The target is a bacterial ABM domain-containing protein.

Target sequence: MILVSIKIDVRSAKQKELEQTLAALAGRVRKETGCISSAFYREVENENALCVLEEWATQTDLDAHLESDNFRVLRGAVKLLNGPAEMSFHSVSQTQGEEAVEAARERRASGR

Starting binder sequence: MSEEYFEDKLFELAAELDDSDGEKTEKFKKKVRKAKKELKMANLSPDKESFFKEVLDDMEKDN

The two are predicted to dock like this:
């Protein structure tokens, strides 16, 4: 599983309309093969910052996305806004739910 | 012409701008001008019309 984090600086005066447009783009991304999820979030402490989190099943699926029209649109939008966008790609070898909390407790109880 | 039509138009123009590595070609500017004319003919809400107009104006600017 590959986790993608994209932080985008947006203009505050038109933020609602831009958020709707970005939501439409995320909707298109979610239909791509291997897209587990795609959603955007607003940073509470910086209302001009949007973060897009995407989960991809495989590297092959992510590679196809990076070659897609949807990704070209995103890159073009970043260039038009002339604002910084930070992208981070994380190769995830394991995904755990809340069982990770109990496993940590057991490790500490066993003396490490 | 709907709000969705203009969203798709902005997406197309953004992709084209990426293809030219940010260079605003004459072909690109012609498409922007056409979209601006279409926007004037559309019956969008004032907030949506203002948003699309601002973006298209910025796309048309040199450099």
């Amino acid at each position: 599983m590959i986790l993608v984090s994209i932080k985008i600086d947006v203009r505050s005066a038109k933020q609602k309309e831009l958020e709707q447009t970005l939501a439409a783009l995320a909707g298109r991304v979610r239909k791509e093969t291997g897209c587990i999820s795609s959603a955007f979030y607003r940073e509470v402490e910086n209302e001009n910052a949007l973060c897009v989190l995407e989960e991809w099943a495989t590297q092959t699926d992510l590679d196809a996305h990076l070659e897609s029209d949807n990704f070209r649109v995103l890159r073009g939008a970043v260039k038009l806004l002339n604002g910084p966008a930070e992208m981070s790609f994380h190769s995830v070898s394991q995904t755990q739910g809340e069982e990770a909390v109990e496993a940590a407790r057991e490790r500490r109880a066993s003396g490490r | 012409m709907s709000e969705e039509y203009f969203e798709d138009k902005l997406f197309e123009l953004a992709a084209e701008l990426d293809d030219s590595d940010g260079e605003k070609t004459e072909k690109f500017k012609k498409k922007v001008r056409k979209a601006k004319k279409e926007l004037k003919m559309a019956n969008l809400s004032p907030d949506k019309e203002s948003f699309f107009k601002e973006v298209l104006d910025d796309m048309e600017k040199d450099n």

All structures and changes in binding described here came from computational prediction, and none was measured in the lab.

## Mutant 1: F11W

Computed against the starting design, which was the initial reference, F11W was negative for binding. F11, on the binder's first helix, had nestled among target residues T21, A24, L25, R28 and V73. With tryptophan, the complex could not be modelled reliably. The larger ring system probably did not fit a mostly nonpolar site that phenylalanine already filled.

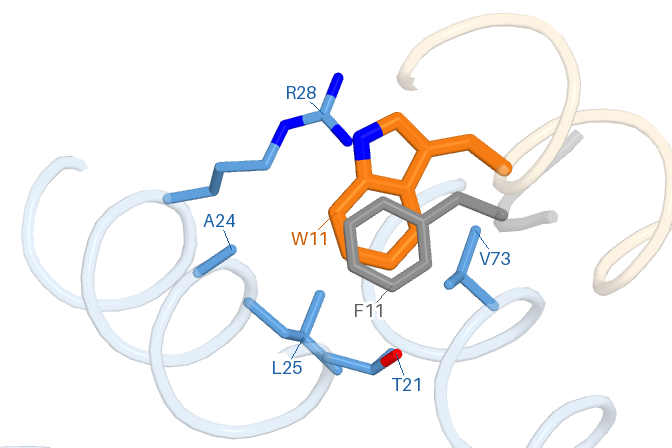
Binder mutation F11W beside target T21, A24, L25, R28 and V73, with the old side chain gray, the new one orange and target residues blue. Here and below, any dashes link polar atoms that lie close in one sampled model; only those that persist from model to model count as bonds in the text.

## Mutant 2: D21E

D21E was predicted to match the reference as a binder. D21, in the loop after the first helix, had formed a salt bridge with target K79. The longer glutamate only grazed that lysine, while binder L17 gained contact with it. Either the salt bridge contributed little or the new packing offset its loss.

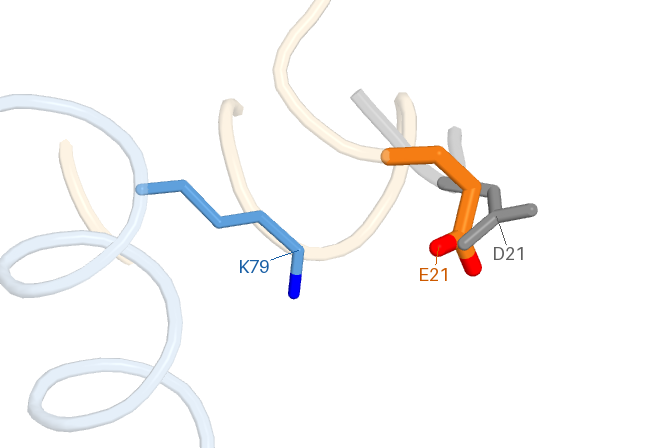
Binder mutation D21E with target K79.

## Mutant 3: K48Y

K48Y was classed as lowering the predicted affinity. K48, on the binder's third helix, had made only glancing contact with target Q20, yet the tyrosine mutant had no dependable placement on the target. A rigid aromatic ring may have been harder to accommodate at this edge than a flexible lysine.

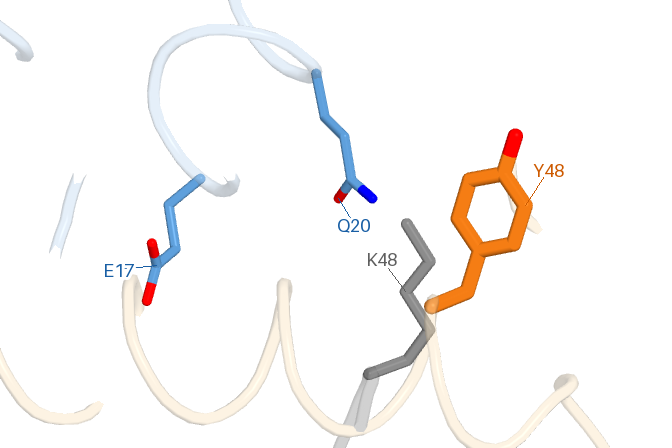
Binder mutation K48Y with target E17 and Q20.

## Mutant 4: D18W

Computationally, the binder carrying D18W bound less favorably than the reference. D18, on the first helix, had rested against target R75 and formed salt bridges with both R75 and K79. The mutant's binding mode was uncertain. Tryptophan removed a negative charge suited to this basic patch and added considerable bulk, and either change could have been responsible.

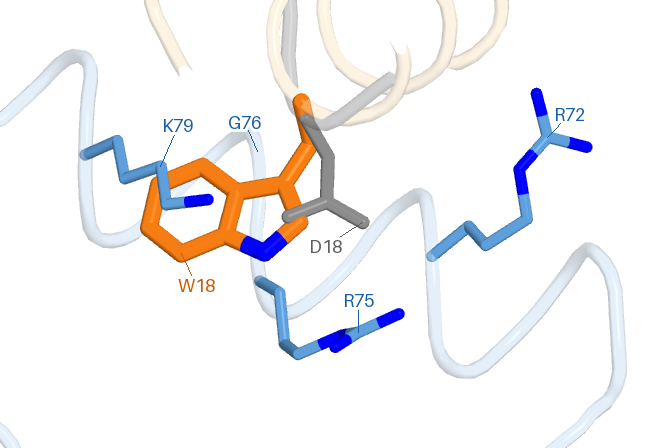
Binder mutation D18W, laid onto the earlier design's pose, with target R72, R75, G76 and K79.

## Mutant 5: E54W

E54W was predicted to weaken binding. E54, on the third helix, had lain against target K14, and tryptophan in its place left no trustworthy model of the complex. A large hydrophobic ring was plausibly a poor fit beside this charged part of the target.

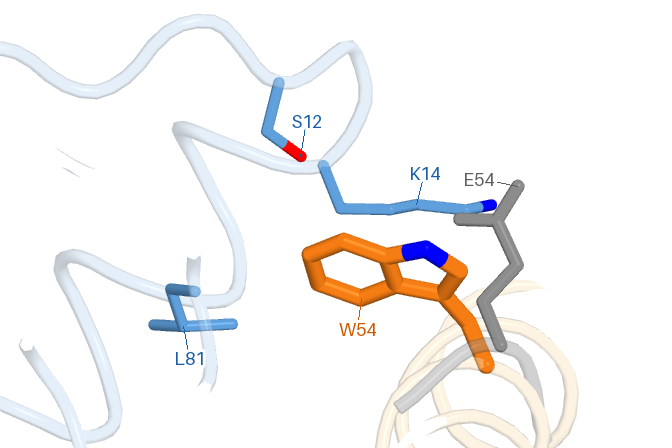
Binder mutation E54W with target S12, K14 and L81.

## Mutant 6: F51H

Computed against the reference, F51H was strongly positive for binding. F51, on the third helix, had leaned on target E17, whereas histidine settled against target Q20. Two contacts appeared elsewhere, binder E7 with target A24 and binder V55 with target L18. The smaller ring, polar and able to hydrogen bond, probably suited these polar neighbors better and helped both helices seat. This mutant became the reference.

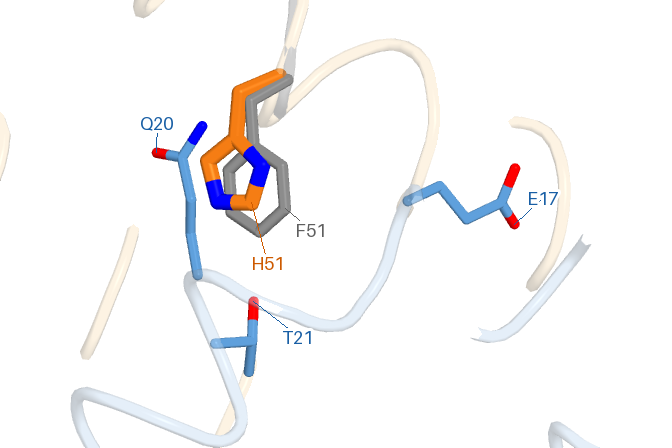
Binder mutation F51H, with the old binder laid onto the new pose, beside target E17, Q20 and T21.

## Mutant 7: E54S

With E54S added to F51H, the binder was expected to perform about as well as the reference. Binder E54 now sat close to the like charge of target E17. Serine touched E17 without that repulsion, but binder D58 lost its salt bridge to target K14. The two effects may have cancelled, and the mutation was not kept.

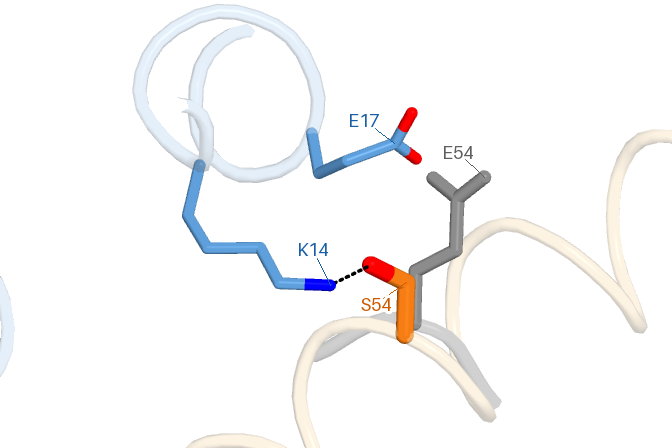
Binder mutation E54S with target K14 and E17.

## Mutant 8: K40A

K40A was classed as preserving the predicted affinity. Position 40 lay on the binder's second helix, and neither lysine nor alanine made lasting contact with the target. Removing a charge away from the interface apparently mattered little.

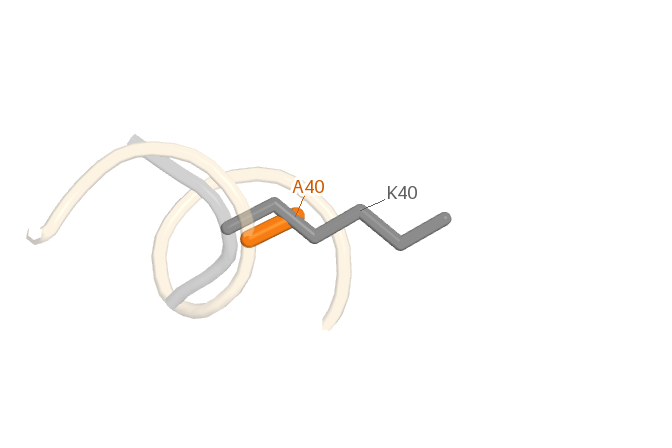
Binder mutation K40A, with no target residue close enough to be drawn.

## Mutant 9: D21W

In the prediction, the binder carrying D21W bound far less favorably than the reference. Both aspartate and tryptophan merely brushed target K79, so the local contacts did not explain the drop.

Elsewhere, binder A15 gained contact with target V73, and binder H51 touched target E17 and hydrogen bonded to Q20. Binder V55 lost its packing against target L18, and binder D58 its salt bridge to target K14. The bulky loop residue may have shifted the whole binder. The salt bridge alone was an unlikely cause, since E54S had also lost it without a net penalty.

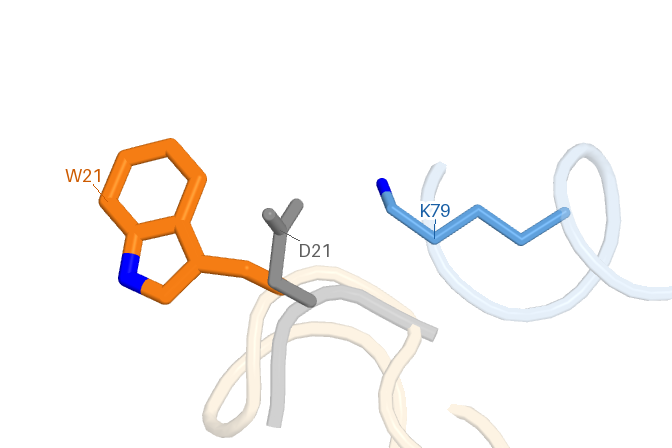
Binder mutation D21W with target K79.

## Mutant 10: A14L

A14L was predicted to strengthen binding. A14, on the first helix, had touched target V73 and G76. Leucine kept both contacts and also reached target A77 and L80. Glycine and alanine leave room on a helix surface, and the larger hydrophobic side chain probably filled space that had been empty. The F51H/A14L binder became the reference.

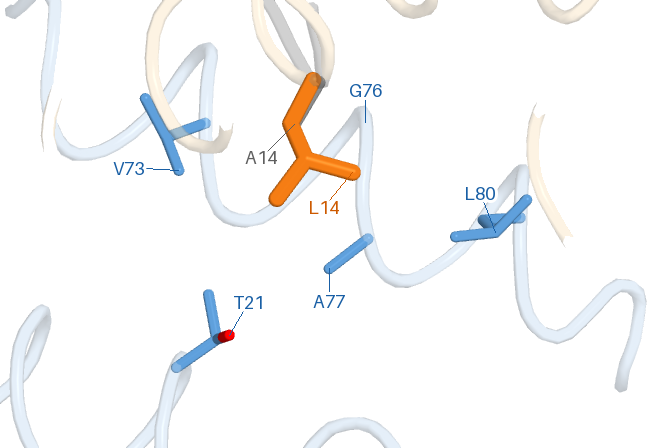
Binder mutation A14L with target T21, V73, G76, A77 and L80.

## Mutant 11: K48A

Computed against the new reference, K48A was neutral for binding. Alanine gave up the faint contact between binder K48 and target Q20 and made no steady one of its own. The lysine thus seemed dispensable, suggesting that the earlier K48Y result reflected the added ring more than the lost charge.

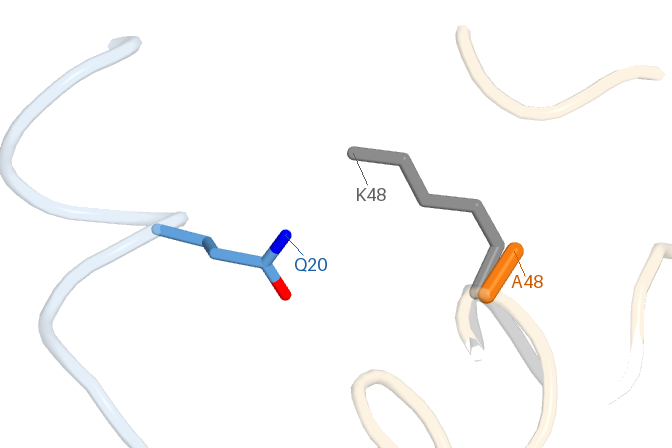
Binder mutation K48A with target Q20.

## Mutant 12: D21G

D21G was expected to leave the binder level with the reference. Like aspartate, glycine had only marginal contact with target K79. With glutamate also tolerated earlier, this loop position appeared to need no particular charge, and the penalty for tryptophan was more plausibly due to its bulk or hydrophobicity.

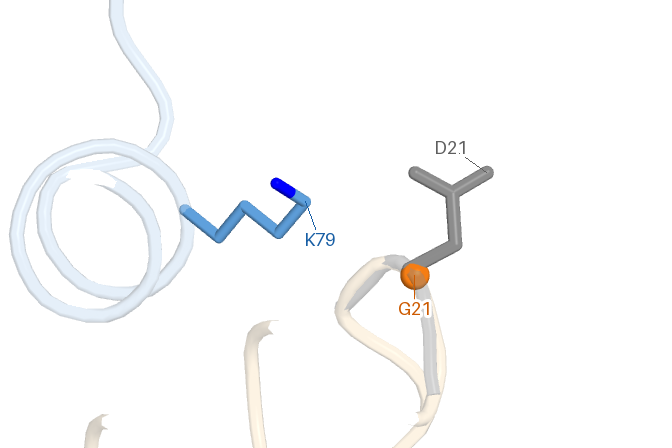
Binder mutation D21G with target K79.

## Mutant 13: E54S

E54S, this time on the F51H/A14L background, was classed as preserving the predicted affinity. Binder E54 had scarcely reached target E17, while serine both packed against it and formed a hydrogen bond. The new bond brought no clear gain, perhaps because it replaced similar bonds to water. Serine's tolerance on both backgrounds also pointed to the ring as the problem in E54W.

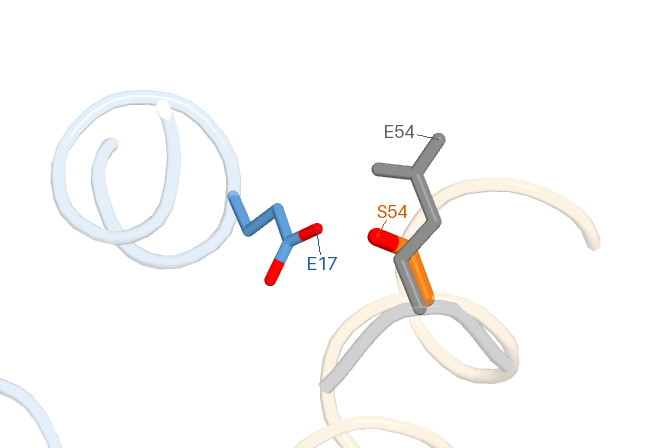
Binder mutation E54S with target E17.

## Mutant 14: M59K

Computationally, the binder carrying M59K bound much less favorably than the reference. M59, on the third helix, had packed against target L80. Lysine made no stable contact with the target, and binder L14 lost its hold on L80 as well. A charge at this position probably disrupted the hydrophobic cluster that the two binder helices formed around that leucine.

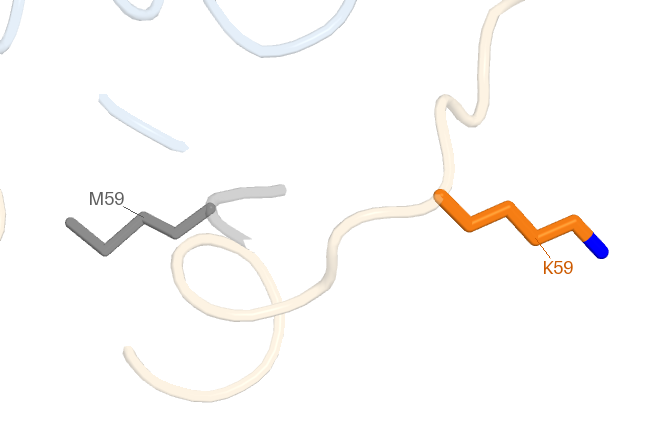
Binder mutation M59K, with the old binder laid onto the new pose and no target residue close enough to be drawn.

## Mutant 15: K9Q

K9Q was predicted to leave binding essentially unchanged. Neither residue at this position on the first helix engaged the target consistently. Nearby, binder E7 lost its contact with target A24, which suggested that this contact was a minor part of the gain from F51H.

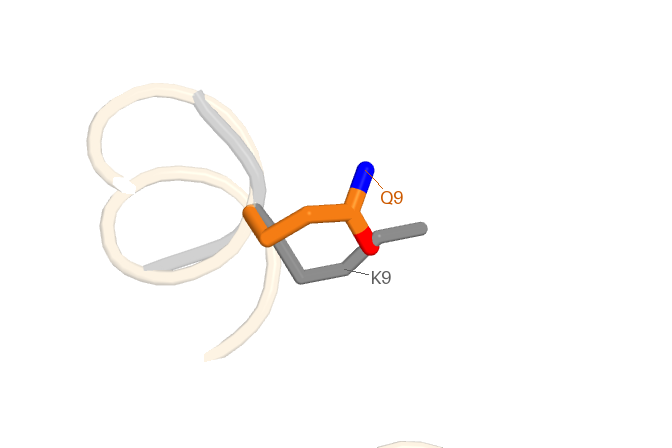
Binder mutation K9Q, with no target residue close enough to be drawn.

## Mutant 16: E49K

Computed against the reference, E49K was flat for binding. Although position 49 lay on the third helix near H51, it had no persistent target contact before or after the mutation. That probably explained why even a charge reversal was tolerated.

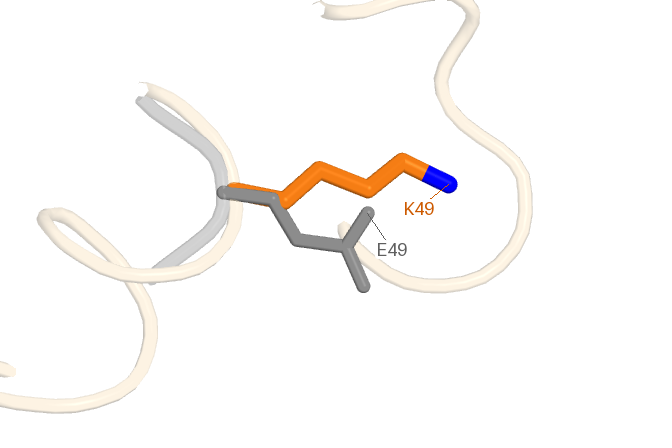
Binder mutation E49K, with no target residue close enough to be drawn.

## Mutant 17: D58M

D58M was predicted to bind about as well as the reference. D58, on the third helix, had packed against target K14 and formed a salt bridge with it, but also lay near the negative charge of target E17. Methionine kept the K14 packing and extended to target L18 and L80. Added hydrophobic contact and relief of repulsion may have just balanced the lost salt bridge. D58 was retained.

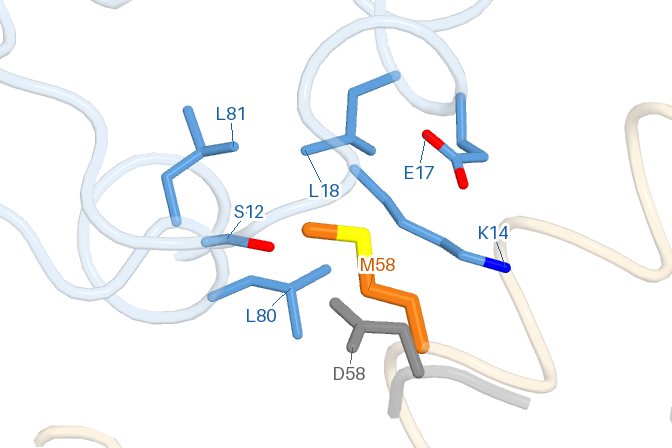
Binder mutation D58M with target S12, K14, E17, L18, L80 and L81.

## Mutant 18: M59Y

M59Y was classed as lowering the predicted affinity. Tyrosine still touched target L80, as methionine had, but binder H51 lost a hydrogen bond to target T21 and binder V55 lost contact with target L18. The stiff ring may have displaced the third helix. Taken with M59K, this suggested that the position preferred a flexible, nonpolar side chain.

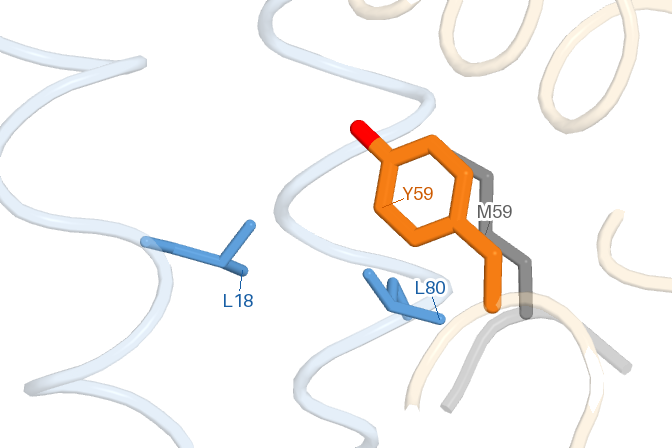
Binder mutation M59Y with target L18 and L80.

## The final design and what the target favors

The best design was F51H/A14L. It was predicted to bind far better than the starting design, and its interface was modelled with confidence.

Final binder sequence: MSEEYFEDKLFELLAELDDSDGEKTEKFKKKVRKAKKELKMANLSPDKESHFKEVLDDMEKDN

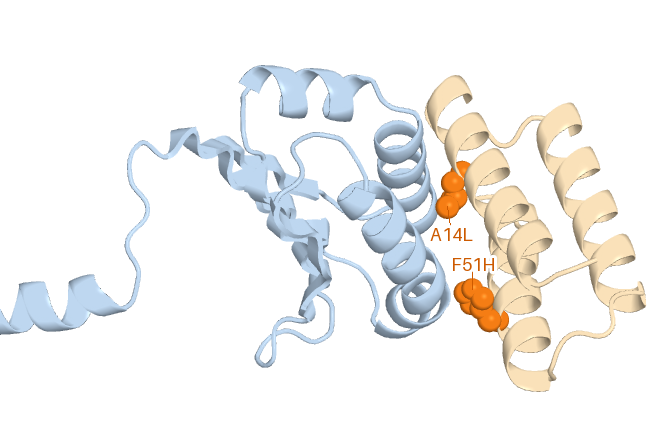
The whole final complex, with the target pale blue, the binder pale orange and the side chains that differ from the start as orange spheres.

The predictions favored a hydrophobic center of well-fitted side chains, supplied by the binder's first and third helices. Binder F11 occupied the site formed by target T21, A24, L25, R28 and V73, and leucine at binder position 14 covered target V73, G76, A77 and L80. Binder L17 and M59 also closed around target L80, while binder V55 met target L18. That last contact appeared with F51H and disappeared with both D21W and M59Y, so it looked worth preserving, although V55 itself was never mutated.

Around this center, the predictions favored polar side chains. Histidine at binder position 51 gave the large gain, and in the final model it lay against target Q20 and hydrogen bonded to T21 and the backbone of E17. On the target's basic patch, binder D18 paired with R75 and K79, and binder D19 with R72, although only D18 was tested. Binder position 58 accepted either an aspartate paired with target K14 or a methionine reaching the nearby leucines.

Binder positions 9, 40 and 49 tolerated the substitutions tried, and positions 21, 48 and 54 accepted small residues, all without predicted gain. The changes to avoid were lysine at position 59 and large aromatic replacements: tryptophan at 11, 18, 21 or 54, and tyrosine at 48 or 59. Added size improved predicted binding only at position 14, where a modest aliphatic side chain appeared to fill available hydrophobic space.